The surface covered by the nanobody, on a bacterial nucleotidyltransferase domain-containing protein, comprised one face of a helix, the loop after it and the start of a strand. Every structure and binding outcome described here came from computation, and none from experiment.

Target sequence: MLSETDQQIVNRFKGLLHEQGVPVEDLIVFGSRARGDAETDSDLDILIVVSRKDKEVVRIVDHCAWEIGFNESIIIQPVVMTHQQAYESPERVSLLMQAVREEGVHV

Starting nanobody sequence: QVQLQESGGGLVQPGGSLRLSCAASGFAFSSAFLRWYRQAPGEEREFVAFIIGPKARTNYADSVKGRFTISRDNGKNTLYLQMNSLKPEDTAVYFCVAEFGPDYISWGQGTQVTVSS

A model of the two together, with the target as the first chain:
């Protein structure tokens, strides 16, 4: 469960991704901030599921994460996957995707 | 041109203190993610501390927590590292590091800190 502050940060991040044309299908916070056991200095781990993934999409996501994180004084750690990578391929059974399924907060 | 110049290193006894400074120019200092790293002889560079964003959130390597304090003065474009309760294992070259987005990281030249009896 996300704190009110974390929800506001994620909303700003989502807004910026949309503004920059990233084809976002889903945003999922995972890790300690999703579990509710985060410290104030914990990273914000977020999976961005996109309809297409290329070098430019990844670059834009990285820049958006850096900009929002800097302005909010936190480190945002984005992971970018296509729908297929997240839900339909061998990556769906990875330790990362297991954490996302078990503790992820869809935003 | 981005420039980072560390100073304040030197020889100090165990238990002593030093304050490192990093004078920065050529970029918007208040918009940079700022860090200290160190490198002991024969070892890889090791994270020491960072300060990020308008709220000046800080974090430290476990080995220095409670002894070192990172700070900055945006008016002077200067990053600081206050080092207290120094130990021989803190002996290293200390580097100032500035990041200006995910694609641009600049390193200073380093300043030597030597802690010995």
């Amino acid at each position: 469960m996300l704190s009110e502050t974390d929800q506001q940060i994620v909303n700003r991040f989502k807004g910026l991704l949309h503004e920059q044309g990233v084809p976002v299908e889903d945003l999922i916070v995972f890790g300690s901030r999703a579990r509710g056991d985060a410290e104030t200095d914990s990273d914000l781990d977020i999976l961005i599921v996109v309809s297409r993934k290329d070098k430019e999409v990844v670059r834009i996501v990285d820049h958006c994460a850096w900009e929002i994180g800097f302005n909010e004084s936190i480190i945002i750690q984005p992971v970018v996957m296509t729908h297929q990578q997240a839900y339909e391929s061998p990556e769906r059974v990875s330790l990362l995707m297991q954490a996302v399924r078990e503790e992820g907060v869809h935003v | 041109q981005v420039q980072l110049q560390e100073s304040g290193g030197g020889l100090v006894q165990p238990g002593g203190s030093l304050r490192l400074s990093c004078a920065a120019s050529g970029f918007a200092f208040s918009s940079a993610f700022l860090r200290w790293y160190r490198q002991a002889p024969g070892e890889e560079r090791e994270f020491v501390a960072f300060i990020i964003g308008p709220k000046a959130r800080t974090n430290y390597a476990d080995s220095v927590k409670g002894r070192f304090t990172i700070s900055r003065d945006n008016g002077k474009n200067t990053l600081y590292l206050q080092m207290n309760s120094l130990k021989p294992e803190d002996t290293a070259v200390y580097f100032c590091v500035a990041e200006f987005g995910p694609d641009y990281i600049s390193w200073g030249q380093g300043t030597q800190v030597t802690v010995s009896s």

Residues were numbered sequentially along each chain, without an antibody numbering scheme. At the start, the binder's CDR3 lay along the target helix: Pro102 rested against Asp62, His63 and Trp66, while Glu99 hydrogen-bonded to Trp66 and Asp103 to His63. Its CDR2 gathered around the target's Phe70, Asn71 and Ser73, and the binder's Phe33 and Phe50 covered the target's Ile75. Every substitution was made in the binder, and each variant was compared with the reference, the best design up to that point.

For glycine 53 to glutamine, the predicted binding verdict was unfavorable. The glycine, in CDR2, had only grazed the target's Phe70 and Ser73, and the variant could not be placed with confidence. A side chain here may have crowded the loop or restricted a backbone shape that glycine allowed.

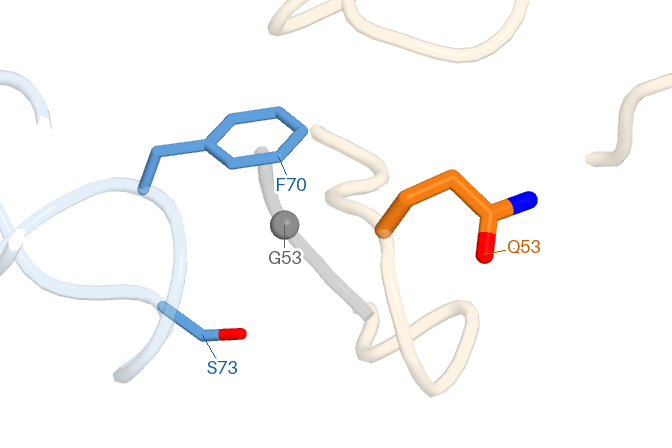
Glycine 53 to glutamine beside the target's Phe70 and Ser73, with the old side chain in gray, the new one in orange and target residues in blue. The close-ups each come from a single predicted structure, whose polar contacts are dashed; only those that persist from model to model count as bonds in the text.

According to the prediction, the variant combining glycine 53 to leucine, arginine 57 to tyrosine, asparagine 59 to arginine and glutamate 99 to valine bound worse than the reference. No reliable pose emerged. It replaced two hydrogen-bonding residues, Arg57 at the target's Ser73 backbone and Glu99 at its Trp66, but the cost could not be assigned to any one substitution.

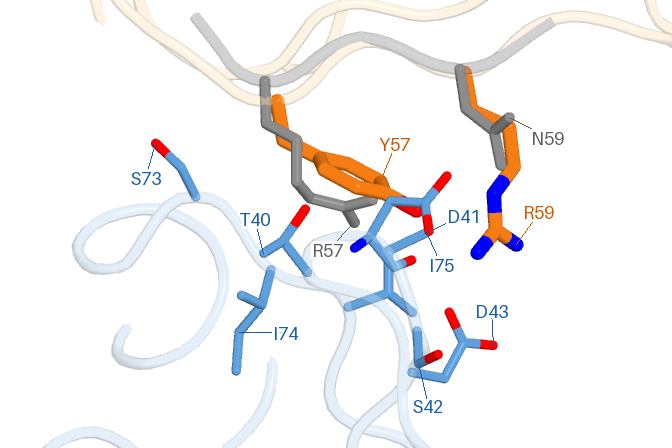
Arginine 57 to tyrosine and asparagine 59 to arginine, laid onto the earlier pose near the target's Asp41, Ser73 and Ile75.

With alanine 32 to aspartate, isoleucine 52 to arginine, phenylalanine 100 to glutamate and glycine 101 to tyrosine introduced, predicted affinity fell. The pose became uncertain. Of the original residues, only Ile52 had made substantial contact, against the target's Phe70 and Ser73. Three new charges near an aromatic patch may have been difficult to accommodate.

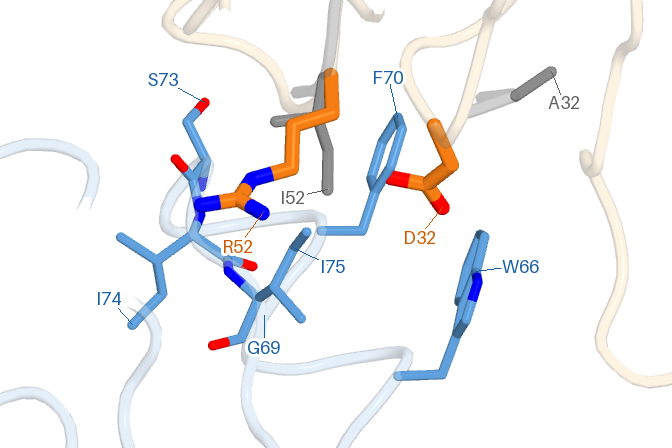
Isoleucine 52 to arginine and alanine 32 to aspartate, laid onto the earlier pose near the target's Trp66, Phe70 and Ser73.

Isoleucine 52 to arginine was then built alone from the reference, and it was the weaker predicted binder. It too lacked a dependable pose. A long, charged side chain was probably a poor replacement for a compact hydrocarbon against the ring of the target's Phe70.

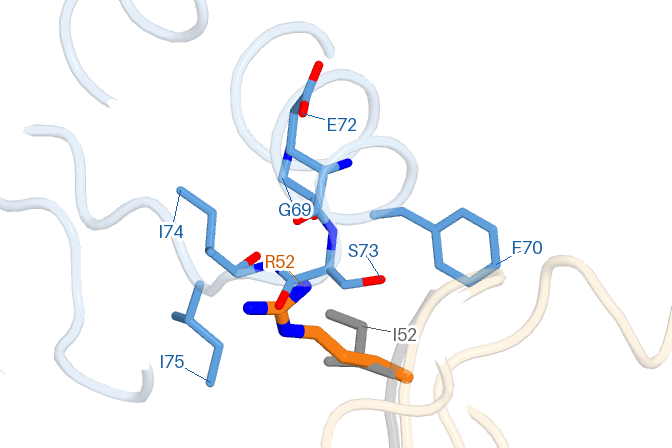
Isoleucine 52 to arginine, laid onto the earlier pose near the target's Phe70, Ser73 and Ile75.

Looking at glycine 101 to histidine, the computed verdict was unfavorable. This CDR3 glycine had brushed the target's Trp66, and with histidine the binding mode was unresolved. The rigid ring may have fitted poorly beside the helix.

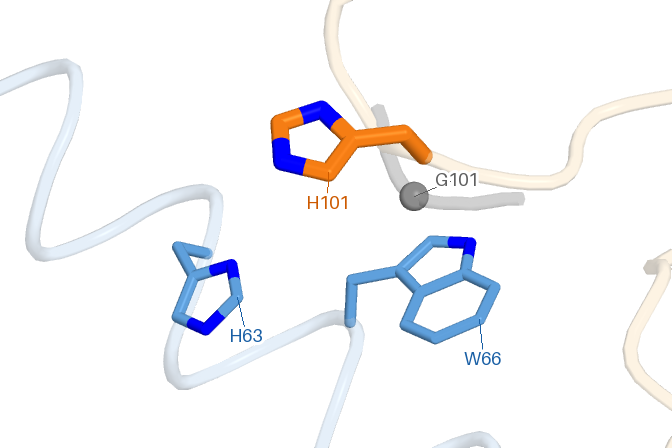
Glycine 101 to histidine beside the target's His63 and Trp66.

The isoleucine 52 to valine variant was predicted to bind worse than the reference. Valine kept the branched, nonpolar character and removed only one carbon, yet no convincing pose remained. Together with the arginine result, this suggested that contact with the target's Phe70 and Ser73 depended on isoleucine's particular size and shape.

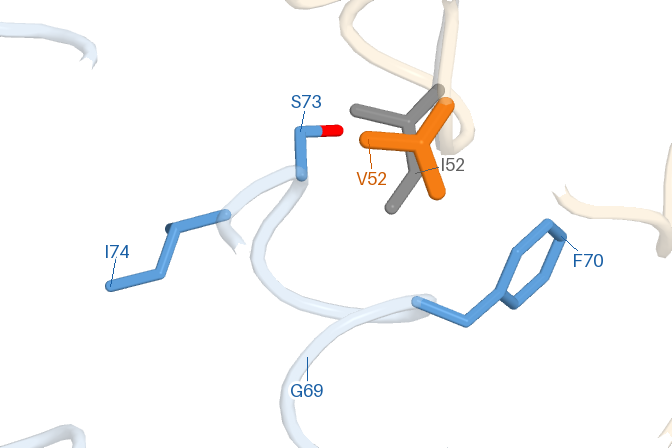
Isoleucine 52 to valine near the target's Phe70, Ser73 and Ile74.

With lysine 55 to asparagine in place, modelled affinity dropped. The lysine had leaned on the target's Ser73 and made a backbone hydrogen bond with it, whereas the variant had no settled pose. Asparagine could in principle have kept a backbone bond, so the loss may have involved side-chain length, charge or loop shape.

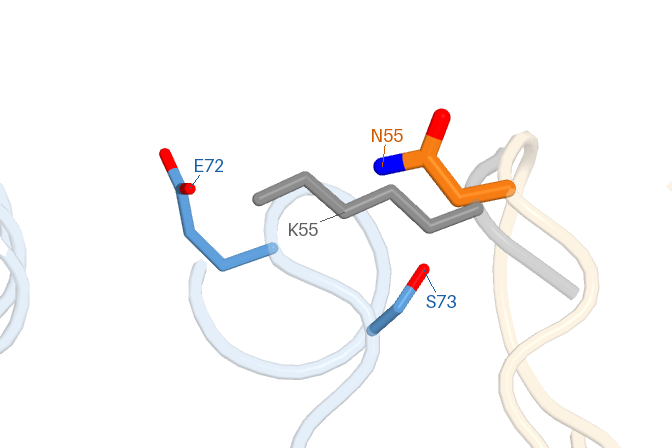
Lysine 55 to asparagine beside the target's Glu72 and Ser73.

A variant built with serine 30 to arginine, proline 54 to histidine, glutamate 99 to aspartate and glycine 101 to alanine was the weaker binder in the prediction. Its placement was unreliable. Pro54 had sat against the target's Phe70 and Asn71, and aspartate may have been too short to reach the target's Trp66 as Glu99 had, but neither effect was isolated.

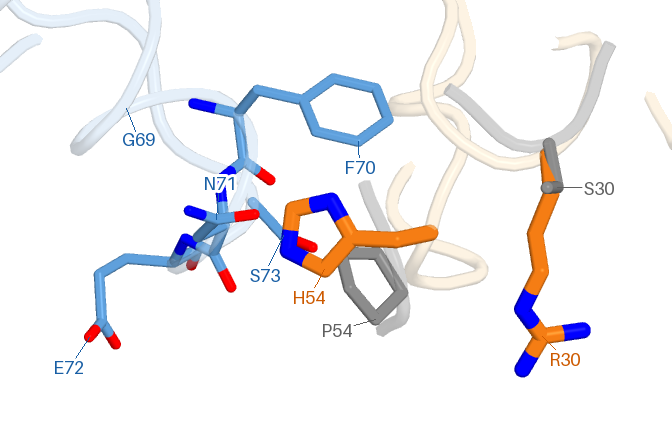
Proline 54 to histidine and serine 30 to arginine, laid onto the earlier pose near the target's Phe70 and Asn71.

For glycine 101 to asparagine, the predicted verdict was strongly favorable. Where glycine had skimmed the target's Trp66, asparagine packed against its His63. The interface also adjusted elsewhere: the binder's Phe33 gained contact with Phe70 and its Glu99 settled against Trp66, although its Pro54 lost contact with Phe70. Since histidine had fared poorly here, the small amide seemed to fill a space unsuited to a ring. This variant became the reference.

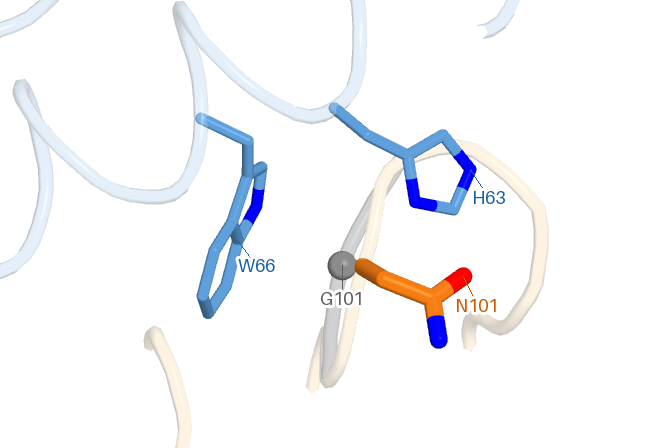
Glycine 101 to asparagine beside the target's His63 and Trp66.

According to the prediction, the variant with serine 31 to threonine, phenylalanine 33 to isoleucine, aspartate 103 to tyrosine and tyrosine 104 to aspartate bound better than the reference. Asp103 had offered a hydrogen bond to the target's His63. Tyr103 instead lay across the target's Arg59, Asp62 and His63 and hydrogen-bonded to Asp62, plausibly because it offered both a broad ring and a donor for the carboxylate.

In CDR1, Ile33 kept the contact with the target's Phe70 and exchanged Ile75 for Trp66. Position 31 remained marginal, and position 104 had no lasting contact before or after. The gain belonged to the set, and all four substitutions were carried forward.

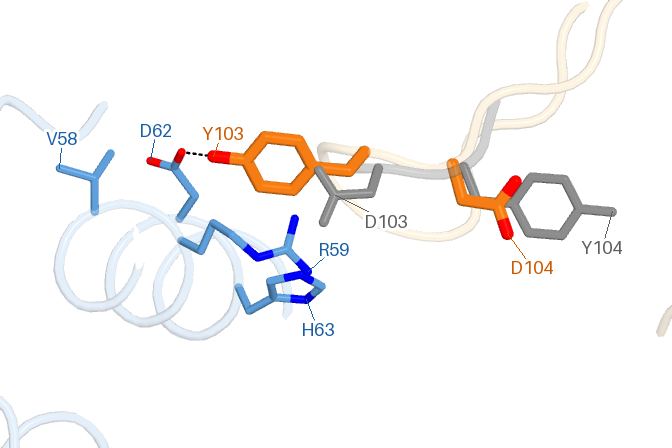
Aspartate 103 to tyrosine and tyrosine 104 to aspartate, with the target's Arg59, Asp62 and His63.

With isoleucine 33 to valine, proline 54 to isoleucine, arginine 57 to tyrosine and proline 102 to threonine introduced, predicted affinity fell sharply. No trustworthy pose was found. All four original residues had touched the target, with Arg57 by then hydrogen-bonding to the backbone of both Asp41 and Ser73, so the damage could have arisen in any of the three CDRs.

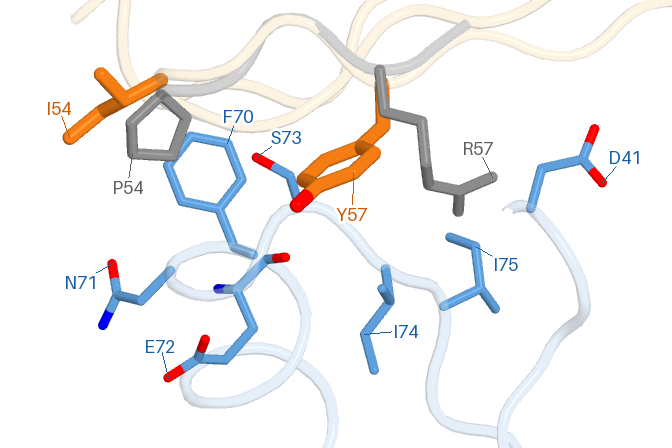
Arginine 57 to tyrosine and proline 54 to isoleucine, laid onto the earlier pose near the target's Asp41, Asn71 and Ser73.

The proline 102 to phenylalanine variant, built from the same reference, was by far the weaker predicted binder. Proline had nestled among the target's Asp62, His63 and Trp66, while the variant could not be docked with confidence. Phenylalanine was probably too bulky, and it also removed proline's restraint on the CDR3 backbone.

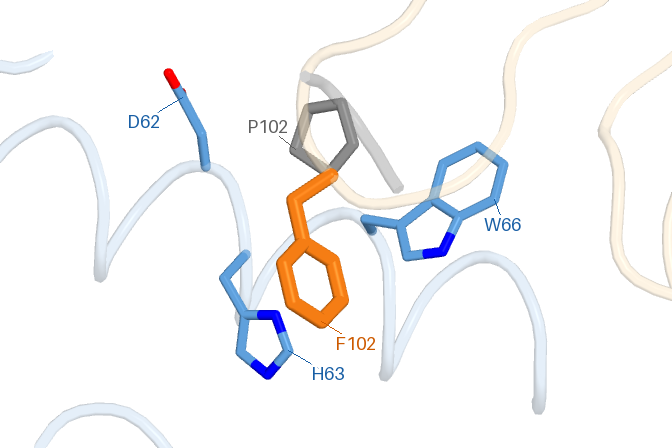
Proline 102 to phenylalanine among the target's Asp62, His63 and Trp66.

Looking at threonine 31 to alanine, glycine 53 to asparagine, proline 54 to methionine and proline 102 to lysine together, the computed verdict was strongly unfavorable. The pose was again undefined. Lysine might have paired with the target's Asp62, but any such benefit did not offset a combination that removed two contacting prolines and the CDR2 glycine.

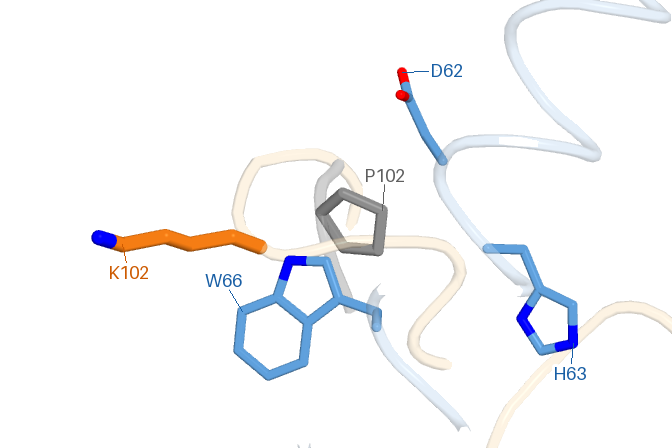
Proline 102 to lysine among the target's Asp62, His63 and Trp66.

The tyrosine 103 to phenylalanine variant was predicted to bind worse than the reference. The ring still covered the target's Arg59, Asp62 and His63, but the hydrogen bond to Asp62 disappeared. Because only the hydroxyl had been removed, this was good evidence that the bond contributed beyond the ring's packing.

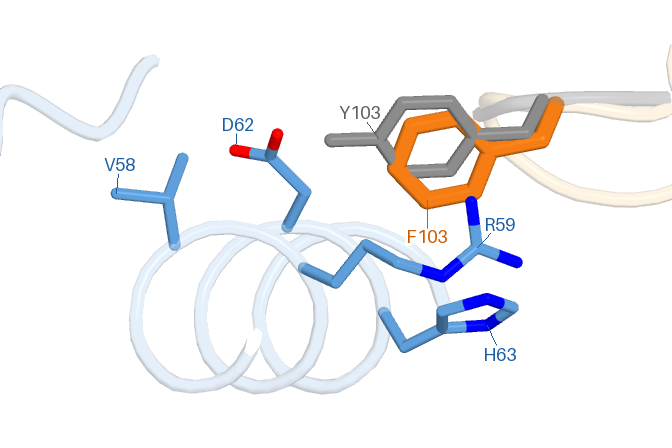
Tyrosine 103 to phenylalanine against the target's Arg59, Asp62 and His63.

With serine 30 to tyrosine, isoleucine 52 to methionine, arginine 57 to methionine and proline 102 to glutamate in place, modelled affinity dropped steeply. The complex had no dependable arrangement. Methionine could not reproduce the hydrogen bonding of an arginine side chain, and glutamate may have been repelled by the target's Asp62, though the individual costs were unknown.

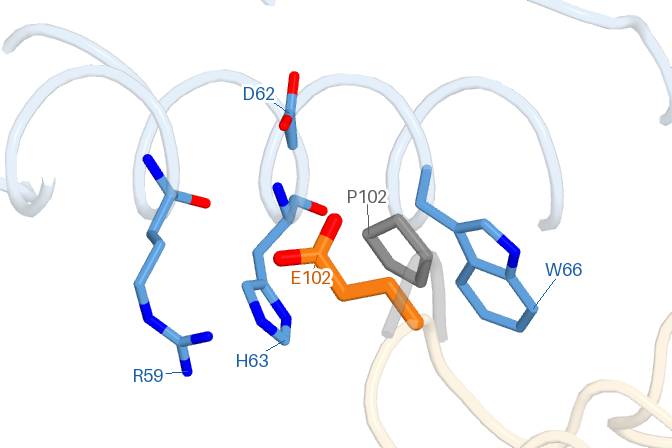
Proline 102 to glutamate, laid onto the earlier pose near the target's Asp62, His63 and Trp66.

A variant built with isoleucine 52 to valine, proline 54 to leucine, asparagine 101 to leucine and proline 102 to tyrosine was much the weaker binder in the prediction. Its position was unresolved. It repeated the valine that had fared poorly alone, put another large ring at position 102 and replaced the asparagine that lay against the target's His63.

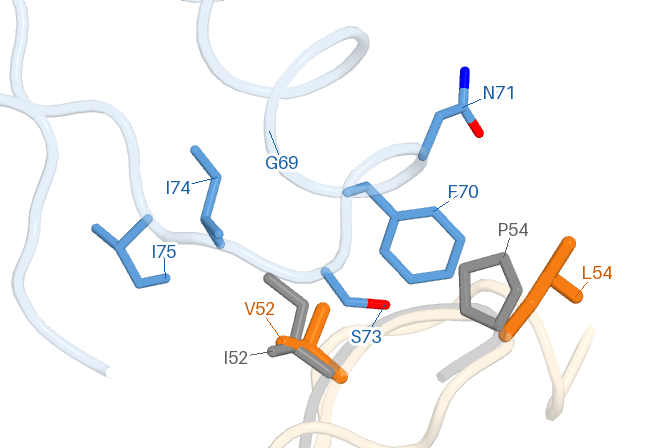
Isoleucine 52 to valine and proline 54 to leucine, laid onto the earlier pose near the target's Phe70, Asn71 and Ser73.

For serine 30 to valine, isoleucine 33 to threonine, phenylalanine 50 to aspartate and glycine 53 to serine, the predicted verdict was strongly unfavorable. No credible pose remained. Ile33 had covered the target's Trp66 and Phe70, and Phe50 its Ile75, so polar replacements probably matched this hydrophobic surface poorly, although neither was tested alone.

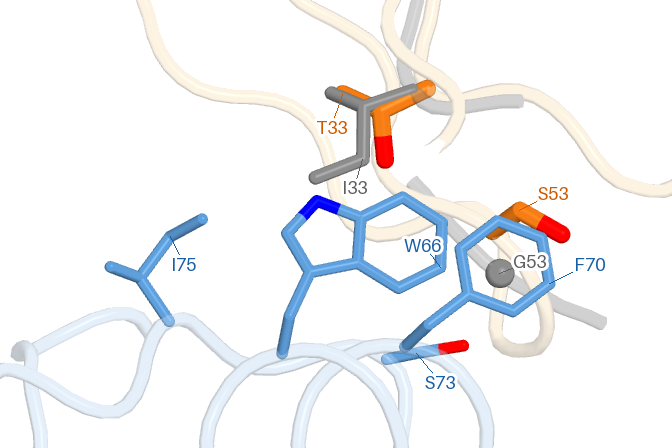
Isoleucine 33 to threonine and glycine 53 to serine, laid onto the earlier pose near the target's Trp66, Phe70 and Ser73.

According to the prediction, the phenylalanine 29 to valine variant bound better than the reference. Neither residue made steady contact with the target, but the binder's Ile52 gained contact with the target's Ile75. A subtle shift of the loops was possible, though the contacts did not establish the cause. This variant became the reference.

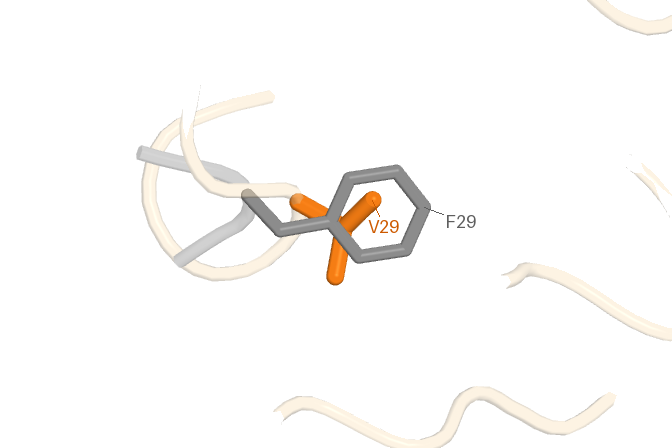
Phenylalanine 29 to valine, with no target residue close enough to be drawn.

With proline 102 to serine introduced, predicted affinity fell sharply. Serine kept the contact with the target's Asp62 but lost His63 and Trp66, and the binder's neighboring Tyr103 also lost its contact with His63. Since a small replacement and a large one had each been costly, proline appeared to supply both a close fit and a backbone shape that positioned Tyr103.

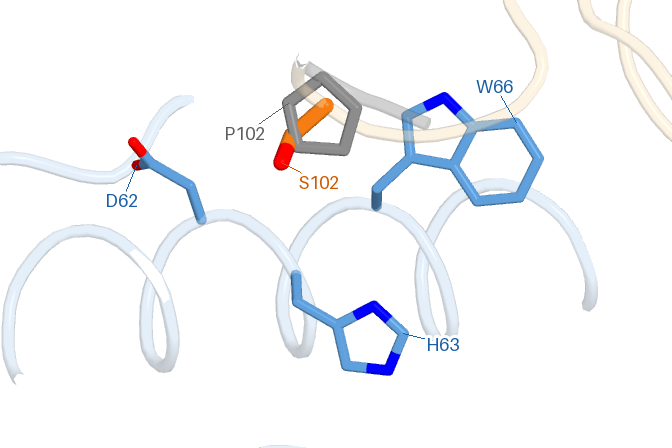
Proline 102 to serine among the target's Asp62, His63 and Trp66.

The best design overall was therefore the phenylalanine 29 to valine variant, which also carried Thr31, Ile33, Asn101, Tyr103 and Asp104. It was predicted to bind far better than the starting nanobody, with a confidently modelled interface.

Final nanobody sequence: QVQLQESGGGLVQPGGSLRLSCAASGFAVSTAILRWYRQAPGEEREFVAFIIGPKARTNYADSVKGRFTISRDNGKNTLYLQMNSLKPEDTAVYFCVAEFNPYDISWGQGTQVTVSS

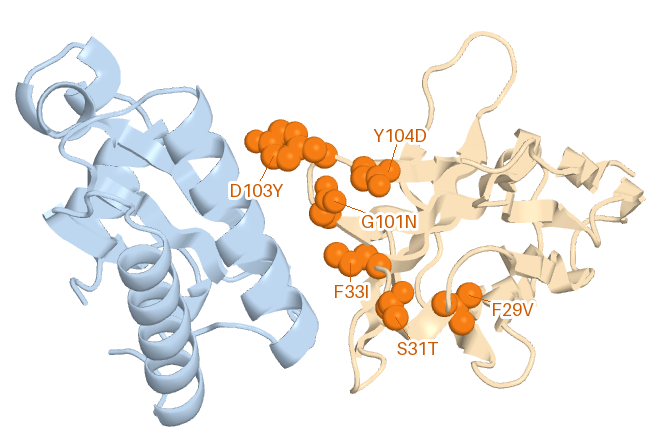
The final complex, with the target in pale blue, the binder in pale orange and side chains that differ from the start as orange spheres.

Along the target helix, the predictions favored a closely fitted CDR3: a small amide at binder position 101 against His63, proline at 102 among Asp62, His63 and Trp66, and tyrosine at 103 to cover Arg59 and donate a hydrogen bond to Asp62. The binder's Glu99 kept its hydrogen bond to Trp66. Over the target's Trp66, Phe70 and Ile75, the favored design placed the hydrophobic Ile33, Phe50 and Ile52, while the binder's Pro54, Lys55 and Arg57 held the target's Asn71, Ser73 and Asp41. Support for Ile33, Phe50, Pro54, Arg57 and Glu99 rested only on contacts and combined substitutions.

The predictions argued against replacing the binder's Pro102, shortening or charging Ile52, adding a side chain at Gly53, exchanging Lys55 for asparagine, placing histidine at 101 or removing the hydroxyl of Tyr103. They favored keeping that core intact, while the gain from Val29 suggested that positions outside the contact surface also deserved testing.